Substitutions in a nanobody modelled against a carrier domain-containing protein

The target was a carrier domain-containing protein, possibly a single domain of it. Its site was a largely helical surface, rich in acidic side chains interspersed with aromatic and aliphatic ones.

Target sequence: MTSDTTGVATVEEQGRSAPAADSATVLADLTRMLRSTLEEYGLEDAEITLGTTFHDDLEMESIDLVALSGTMREHYGDRVNFAAFIADLELDEIIALTVGELVDYIVASLRATES

Starting nanobody (VHH) sequence: QLQLQESGPGLVKPSETLSLTCTVSGGNGYWGIFYWSWIRQPPGKGLEWIGHIYGGESTDYNPSLKNRVTISVDTSKNQFSLKLSSVTAADTAVYYCARERRYSLEISSRGQGTLVTVSS

Computed backbone of the complex, before any changes:
């Protein structure tokens, strides 16, 4: 399912280094984190939306998601535990995982640590 | 493996409120990421989506039922519930609870279903 987020035509990449708890900022940051892996697979020009799947659309395997978790640790520190999120998923759920589900998890994790 | 289990009365009288609870066990539900849905199948008919809740408070209901439906969540008990008011014999069905993926709308987990009969 291609994401309904394509209807938000005026959303701009924020270019921020500090994590923010909104979907557009998180998506932009996550896309940047994925760039080197996508370039390695010849997918550096892939459009990434909330409906994009890691496995089928971005051709990422479980080892690529492990590598992403390291990059996410560098960016978000202890506020986001991607490894725990993946560990709770069955294989078929990992294969079906969308960028949007990860964005939602990151936003929820960042908001839980705001006070 | 995440498991969902429906519970509640199997017999409800006409004009009363049907009340079901879905208990989620066997893992982290990720209540802020997924849709938590109620679906039913009347005898000899197809599946009918009743509605879902997202984020513990954002609901969307089948328009044909929406004046009679309330779905709510209690994450402290790992439960979400359905109340369907003013029932008639047409509400007799097997009722299922489910966790749906928000962006693909695929069911990631579903309960076994519970038959609710509306009868005098």
């Amino acid at each position: 399912m291609t994401s309904d987020t394509t209807g938000v035509a005026t959303v701009e990449e924020q270019g921020r280094s500090a994590p923010a708890a909104d979907s557009a900022t998180v998506l932009a940051d996550l896309t940047r984190m994925l760039r080197s892996t996508l370039e390695e697979y010849g997918l550096e020009d892939a459009e990434i939306t909330l409906g994009t799947t890691f496995h089928d659309d971005l051709e990422m395997e479980s080892i690529d998601l492990v590598a992403l978790s390291g990059t996410m640790r560098e960016h978000y520190g202890d506020r986001v535990n991607f490894a725990a999120f993946i560990a709770d998923l069955e294989l078929d759920e990992i294969i079906a995982l969308t960028v949007g589900e990860l964005v939602d998890y990151i936003v929820a994790s960042l908001r839980a640590t705001e006070s | 493996q995440l498991q969902l289990q429906e519970s509640g009365p199997g017999l409800v009288k006409p004009s009363e409120t049907l009340s079901l609870t879905c208990t989620v066990s066997g893992g982290n539900g990720y209540w802020g990421i997924f849709y938590w849905s109620w679906i039913r199948q009347p005898p000899g008919k197809g599946l009918e989506w009743i509605g879902h809740i997202y984020g513990g408070e954002s609901t969307d209901y089948n328009p044909s039922l929406k004046n009679r439906v309330t779905i709510s969540v209690d994450t402290s008990k790992n439960q979400f519930s359905l109340k369907l008011s003013s029932v008639t014999a047409a509400d007799t069905a097997v009722y299922y609870c489910a966790r749906e993926r928000r962006y693909s709308l695929e069911i990631s987990s579903r309960g076994q279903g519970t038959l609710v009969t509306v009868s005098s």

Residues are numbered sequentially along each chain, without an antibody scheme. All structures and binding effects were computed rather than measured, and may be mistaken.

In the starting binder, Tyr30 and Ile33 of the CDR1 loop lay against target Phe85 and Tyr105. In CDR3, Arg99, Arg101 and Arg102 formed salt bridges with target Glu93, Glu101 and Asp104, respectively, and binder Tyr103 packed alongside. Each variant was made by substitution in the template, the best binder design up to that point.

(1) Tyr103→Leu replaced a residue that packed against target Leu50, Gly100, Glu101 and Asp104 and hydrogen-bonded to Asp104. The predicted result was a large setback. No reliable binding pose emerged, suggesting that leucine, though hydrophobic, could not stand in for a flat ring with a polar tip.

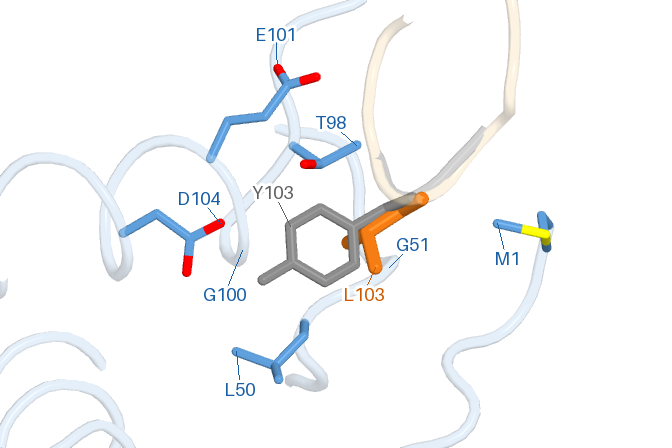
Tyr103→Leu is overlaid on the template's pose, with the old side chain gray, the new one orange and target residues, including Leu50, Glu101 and Asp104, blue. In every panel, a dashed line is a polar contact in that particular model; the discussion ignores those that don't recur across predictions.

(2) Tyr103→Ile put a β-branched side chain in place of the ring spanning target Leu50 and Asp104. The prediction was a much poorer binder. The nanobody could not be placed with confidence, perhaps because isoleucine likewise lacks tyrosine's reach and hydroxyl.

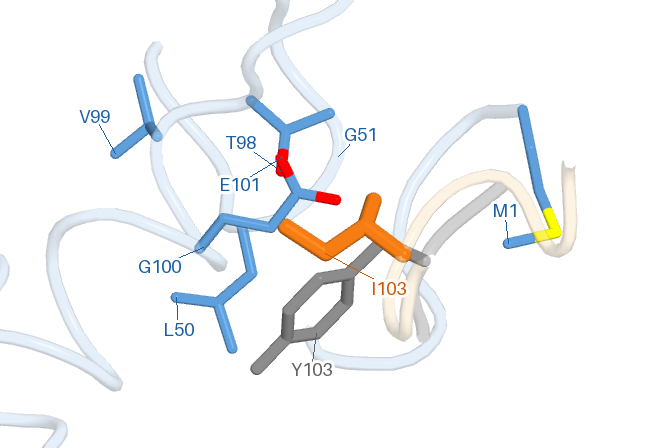
Tyr103→Ile is overlaid on the template's pose near target Leu50, Gly100 and Glu101.

(3) Ile33→Val shortened a side chain resting on target Phe85, Glu101, Asp104 and Tyr105. On evaluation, this variant was predicted to bind more strongly than the template, which it replaced. Valine kept those contacts except Phe85. The smaller residue may have fitted more easily, but the contacts alone did not explain the gain.

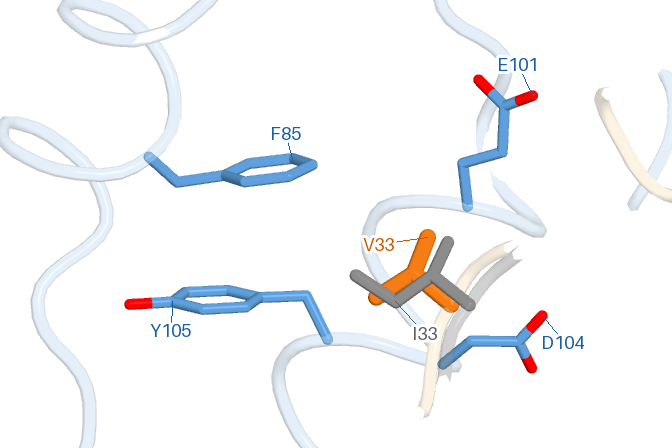
Ile33→Val is shown with target Phe85, Glu101, Asp104 and Tyr105.

(4) Tyr103→Phe removed the hydroxyl from the residue that hydrogen-bonded to target Asp104 and lay against Leu50, Gly100 and Glu101. This appeared to impair modelled binding severely. No dependable pose was found even with the ring preserved, which suggested that the hydroxyl, a good donor to a carboxylate, was central to this contact.

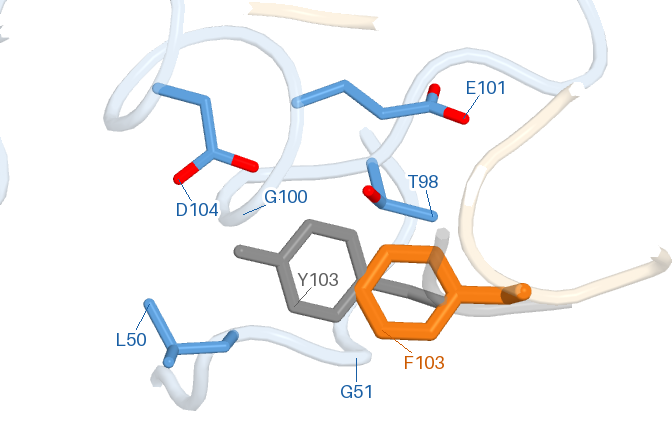
Tyr103→Phe is shown with target Leu50, Gly100, Glu101 and Asp104.

(5) Gly29→Ala added a methyl group at a CDR1 position with no persistent target contact. The computed outcome was an improvement, and Ala29 joined Val33 in the template. Alanine made no lasting contact either, but neighbouring binder Asn28 gained a hydrogen bond to target Asp88. Because alanine restricts the backbone more than glycine, it may have steadied the loop.

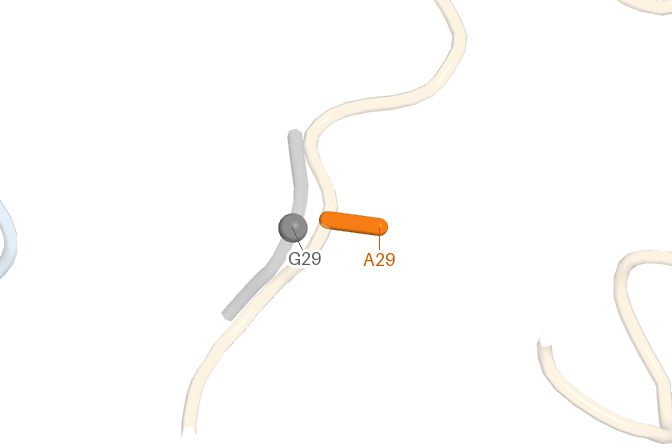
Gly29→Ala is shown with no target residue close enough to be drawn.

(6) Asn28→Ser shortened the residue that now hydrogen-bonded to target Asp88. There was essentially no change in predicted binding, and the template was kept. Serine only grazed Asp88, so the asparagine's bond probably contributed little by itself and may not explain the benefit of Ala29.

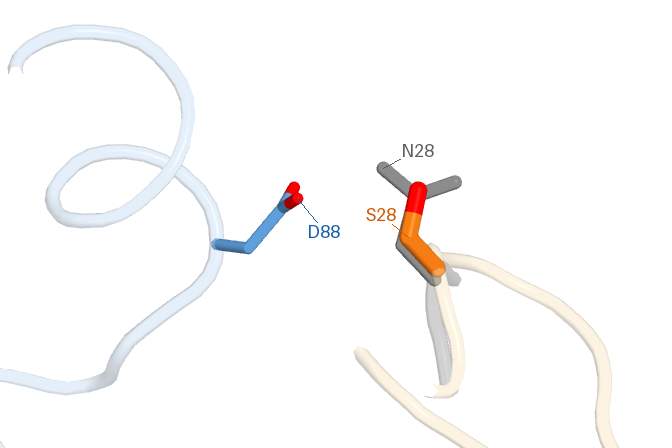
Asn28→Ser is shown beside target Asp88.

(7) Tyr103→Ile was repeated on the template carrying Ala29 and Val33, where tyrosine still contacted target Leu50, Gly100, Glu101 and Asp104. Evaluation predicted far weaker binding than for the template. Again the pose was unresolved, so the CDR1 substitutions apparently could not compensate for the missing tyrosine.

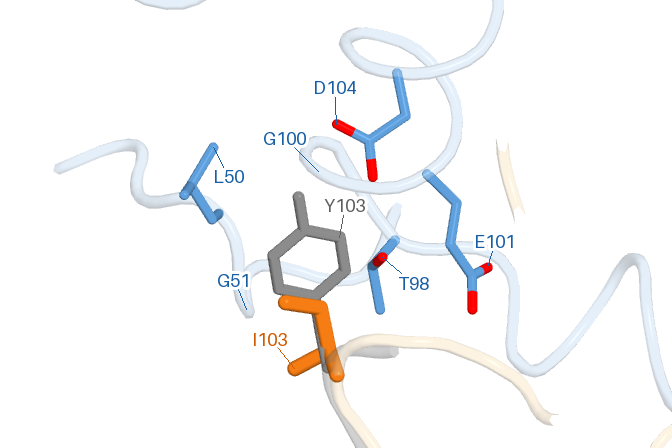
Tyr103→Ile is shown with target Leu50, Gly100, Glu101 and Asp104.

(8) Asn28→Thr exchanged the amide that bonded to target Asp88 for a branched alcohol. It appeared to have little effect on computed binding and was not carried forward. Threonine also hydrogen-bonded to Asp88. Together with the serine variant, this suggested that small polar residues were interchangeable here, with or without the bond.

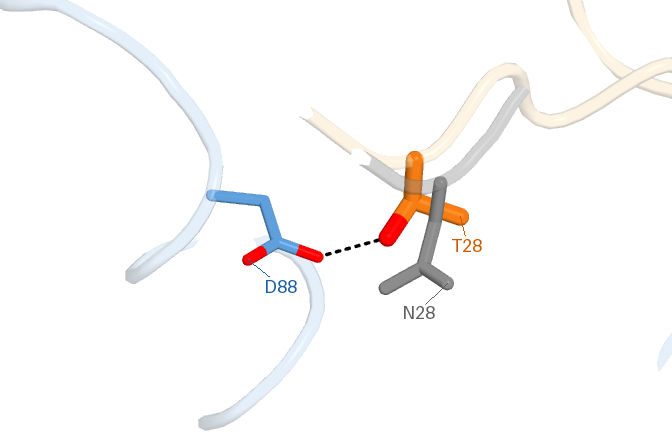
Asn28→Thr is shown beside target Asp88.

(9) Phe34→Asn replaced a CDR1 ring that only brushed target Glu101. In summary, the prediction was a major setback. No trustworthy pose was obtained, which so marginal a contact did not explain. The phenylalanine may instead have supported the binder's own loops through hydrophobic packing.

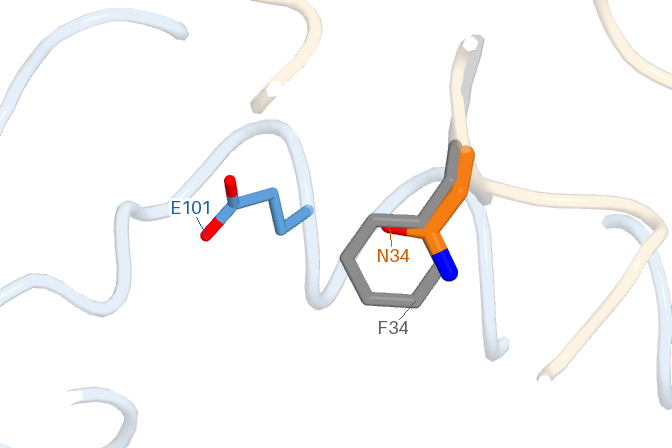
Phe34→Asn is shown beside target Glu101.

(10) Tyr30→Arg and Arg101→Gly were made together. Tyr30 had packed against target Phe85, Asp88 and Tyr105 and hydrogen-bonded to Asp88. Arg101 had lain along target Glu93 and Ala96, bonding to the Glu93 backbone and pairing with Glu101. The combination gave a far worse predicted binder, with no well-defined pose. Glycine cannot form the salt bridge, and flexible arginine may be a poor substitute for a ring, but these effects could not be separated.

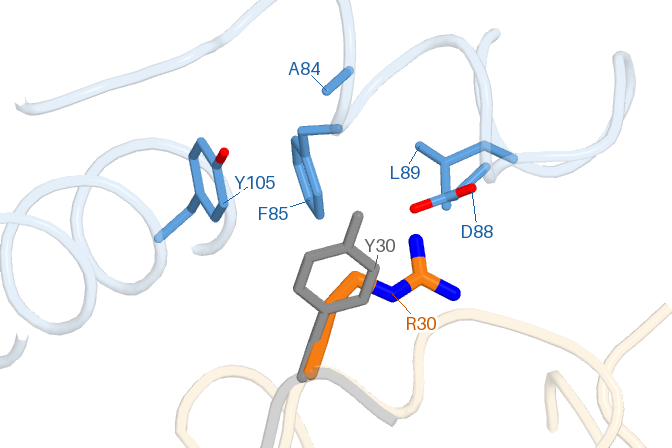
Tyr30→Arg is overlaid on the template's pose near target Phe85, Asp88 and Tyr105.

(11) Arg101→Gly and Tyr103→Ile altered the CDR3 residues that formed a salt bridge to target Glu101 and a hydrogen bond to target Asp104, respectively. Once evaluated, the variant was expected to bind much more weakly than the template. It could not be positioned reliably. Isoleucine alone had already had this effect, so the cost of the glycine remained unknown.

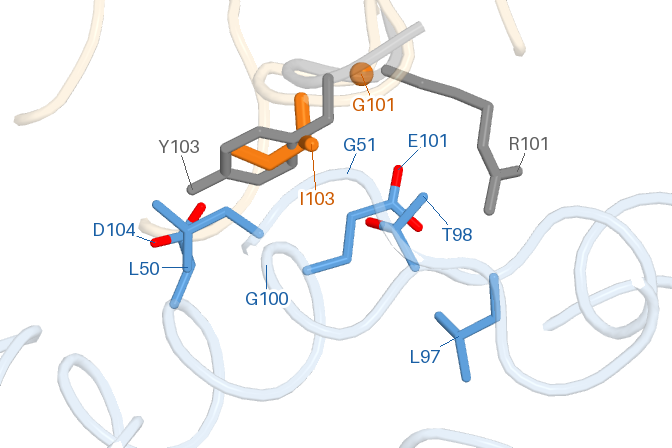
Arg101→Gly and Tyr103→Ile are overlaid on the template's pose near target Leu50, Glu101 and Asp104.

(12) Tyr103→Thr placed a short, hydroxyl-bearing residue where tyrosine had reached target Leu50 and Asp104. This appeared to weaken predicted binding greatly, and no convincing pose remained. Taken with the phenylalanine, leucine and isoleucine variants, the result implied that the position needed both a hydroxyl and a ring to carry it out to the target.

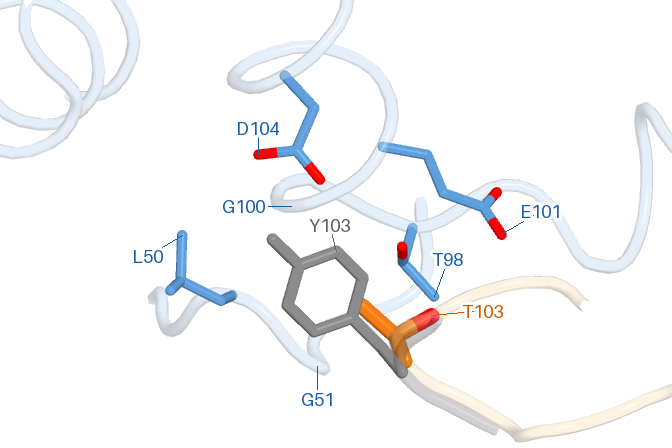
Tyr103→Thr is overlaid on the template's pose near target Leu50, Gly100 and Asp104.

(13) Asn28→Tyr and Tyr54→Lys changed a hydrogen-bond partner of target Asp88 and a CDR2 residue in glancing contact with target Asp104. The modelled outcome was a large setback, and the binding geometry was uncertain. Either bulk at position 28 or the exchange of a ring for a charge at position 54 could have been responsible. Positive charge was apparently no guarantee of benefit on this acidic surface.

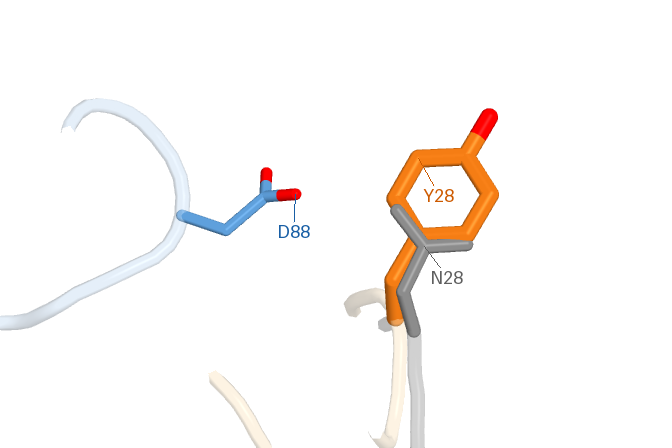
Asn28→Tyr is shown beside target Asp88.

(14) Asn28→Ser was combined with Arg101→Asn. Asn28 had bonded to target Asp88, and Arg101 had engaged target Glu93, Ala96 and Glu101. The prediction was a much worse binder. Ser28 scarcely reached Asp88, while Asn101 hydrogen-bonded to the Ala96 backbone and to Glu101, against which it also packed. Binder Gln1 and Ser108 gained contacts with target Glu90 and Glu93, respectively. Since Ser28 alone had been neutral, the loss probably arose at position 101, where a short, uncharged amide gave up the salt bridge and the reach to Glu93.

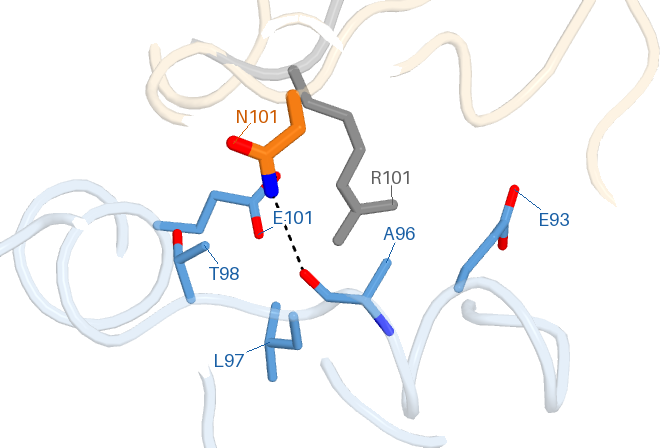
Arg101→Asn is shown with target Glu93, Ala96 and Glu101.

(15) Tyr30→Gln put a flexible amide in place of the ring that met target Phe85 and Tyr105 and bonded to Asp88. On evaluation, computed binding was far weaker than the template's. Glutamine still touched both aromatic residues but lost the packing and hydrogen bond to Asp88, although binder Asn28 now packed there. A rigid ring may be needed to engage the aromatic patch and the acid at once.

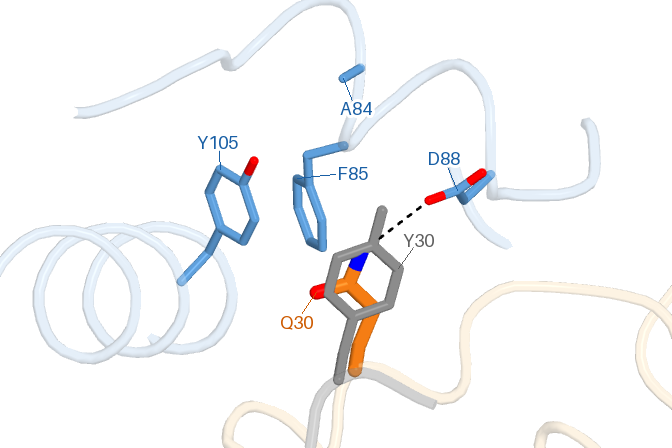
Tyr30→Gln is shown with target Phe85, Asp88 and Tyr105.

(16) Tyr30→His and Tyr54→Phe were introduced together. Tyr30 had contacted target Phe85, Asp88 and Tyr105, whereas Tyr54 had only skimmed target Asp104. The pair appeared to improve predicted binding, and both entered the template. Histidine preserved the packing and the Asp88 hydrogen bond, consistent with a preference for a polar ring, and Phe54 remained marginal. Binder Asn28 gained packing against target Asp88, and binder Val33 against target Phe85. The smaller ring may have let CDR1 settle closer, but neither substitution was tested alone.

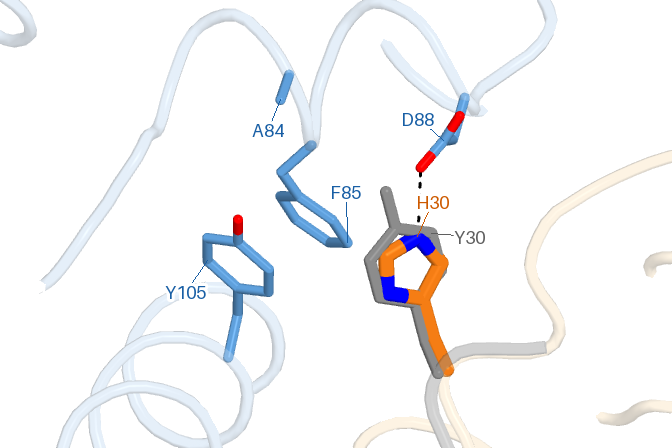
Tyr30→His is shown with target Phe85, Asp88 and Tyr105.

(17) His30→Ile substituted an aliphatic side chain for the ring that lay against target Phe85, Asp88 and Tyr105 and bonded to Asp88. The predicted result was a large setback. Like glutamine, isoleucine kept the aromatic contacts but lost Asp88. A new backbone hydrogen bond between binder Asn28 and target Asp88 apparently did not make up for this.

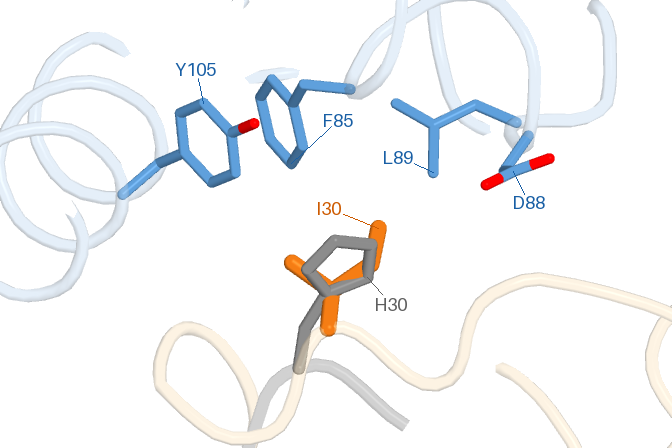
His30→Ile is shown with target Phe85, Asp88, Leu89 and Tyr105.

The best design overall was variant 16, carrying Gly29→Ala, Tyr30→His, Ile33→Val and Tyr54→Phe. It was predicted to bind far better than the starting design, and its interface was modelled with moderate confidence.

Final sequence: QLQLQESGPGLVKPSETLSLTCTVSGGNAHWGVFYWSWIRQPPGKGLEWIGHIFGGESTDYNPSLKNRVTISVDTSKNQFSLKLSSVTAADTAVYYCARERRYSLEISSRGQGTLVTVSS

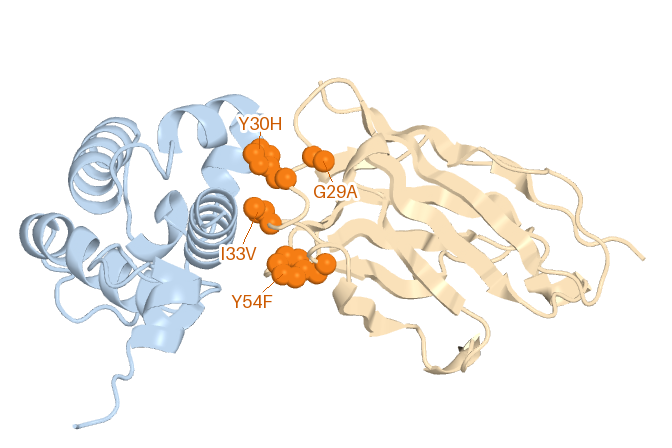
The final complex is shown with the target pale blue, the binder pale orange and the side chains that differ from the start as orange spheres.

The predictions favored a binder that combined packing with polar bonds to the target's acids. In CDR3, this meant tyrosine at position 103, reaching target Leu50 and Asp104, and probably arginine at position 101, linking target Glu93 and Glu101. Binder Arg99 and Arg102 added salt bridges but were never varied. In CDR1, position 30 was best served by a hydrogen-bonding ring, histidine or tyrosine, meeting target Phe85, Tyr105 and Asp88 together. Alanine was preferred to glycine at 29 and valine to isoleucine at 33, while 28 accepted asparagine, serine or threonine. The predictions argued against replacing binder Tyr103, shortening Arg101, placing a non-aromatic residue at 30 or trading Phe34 for a small polar residue. Less certainly, they also argued against bulk at 28 or lysine in place of the ring at 54.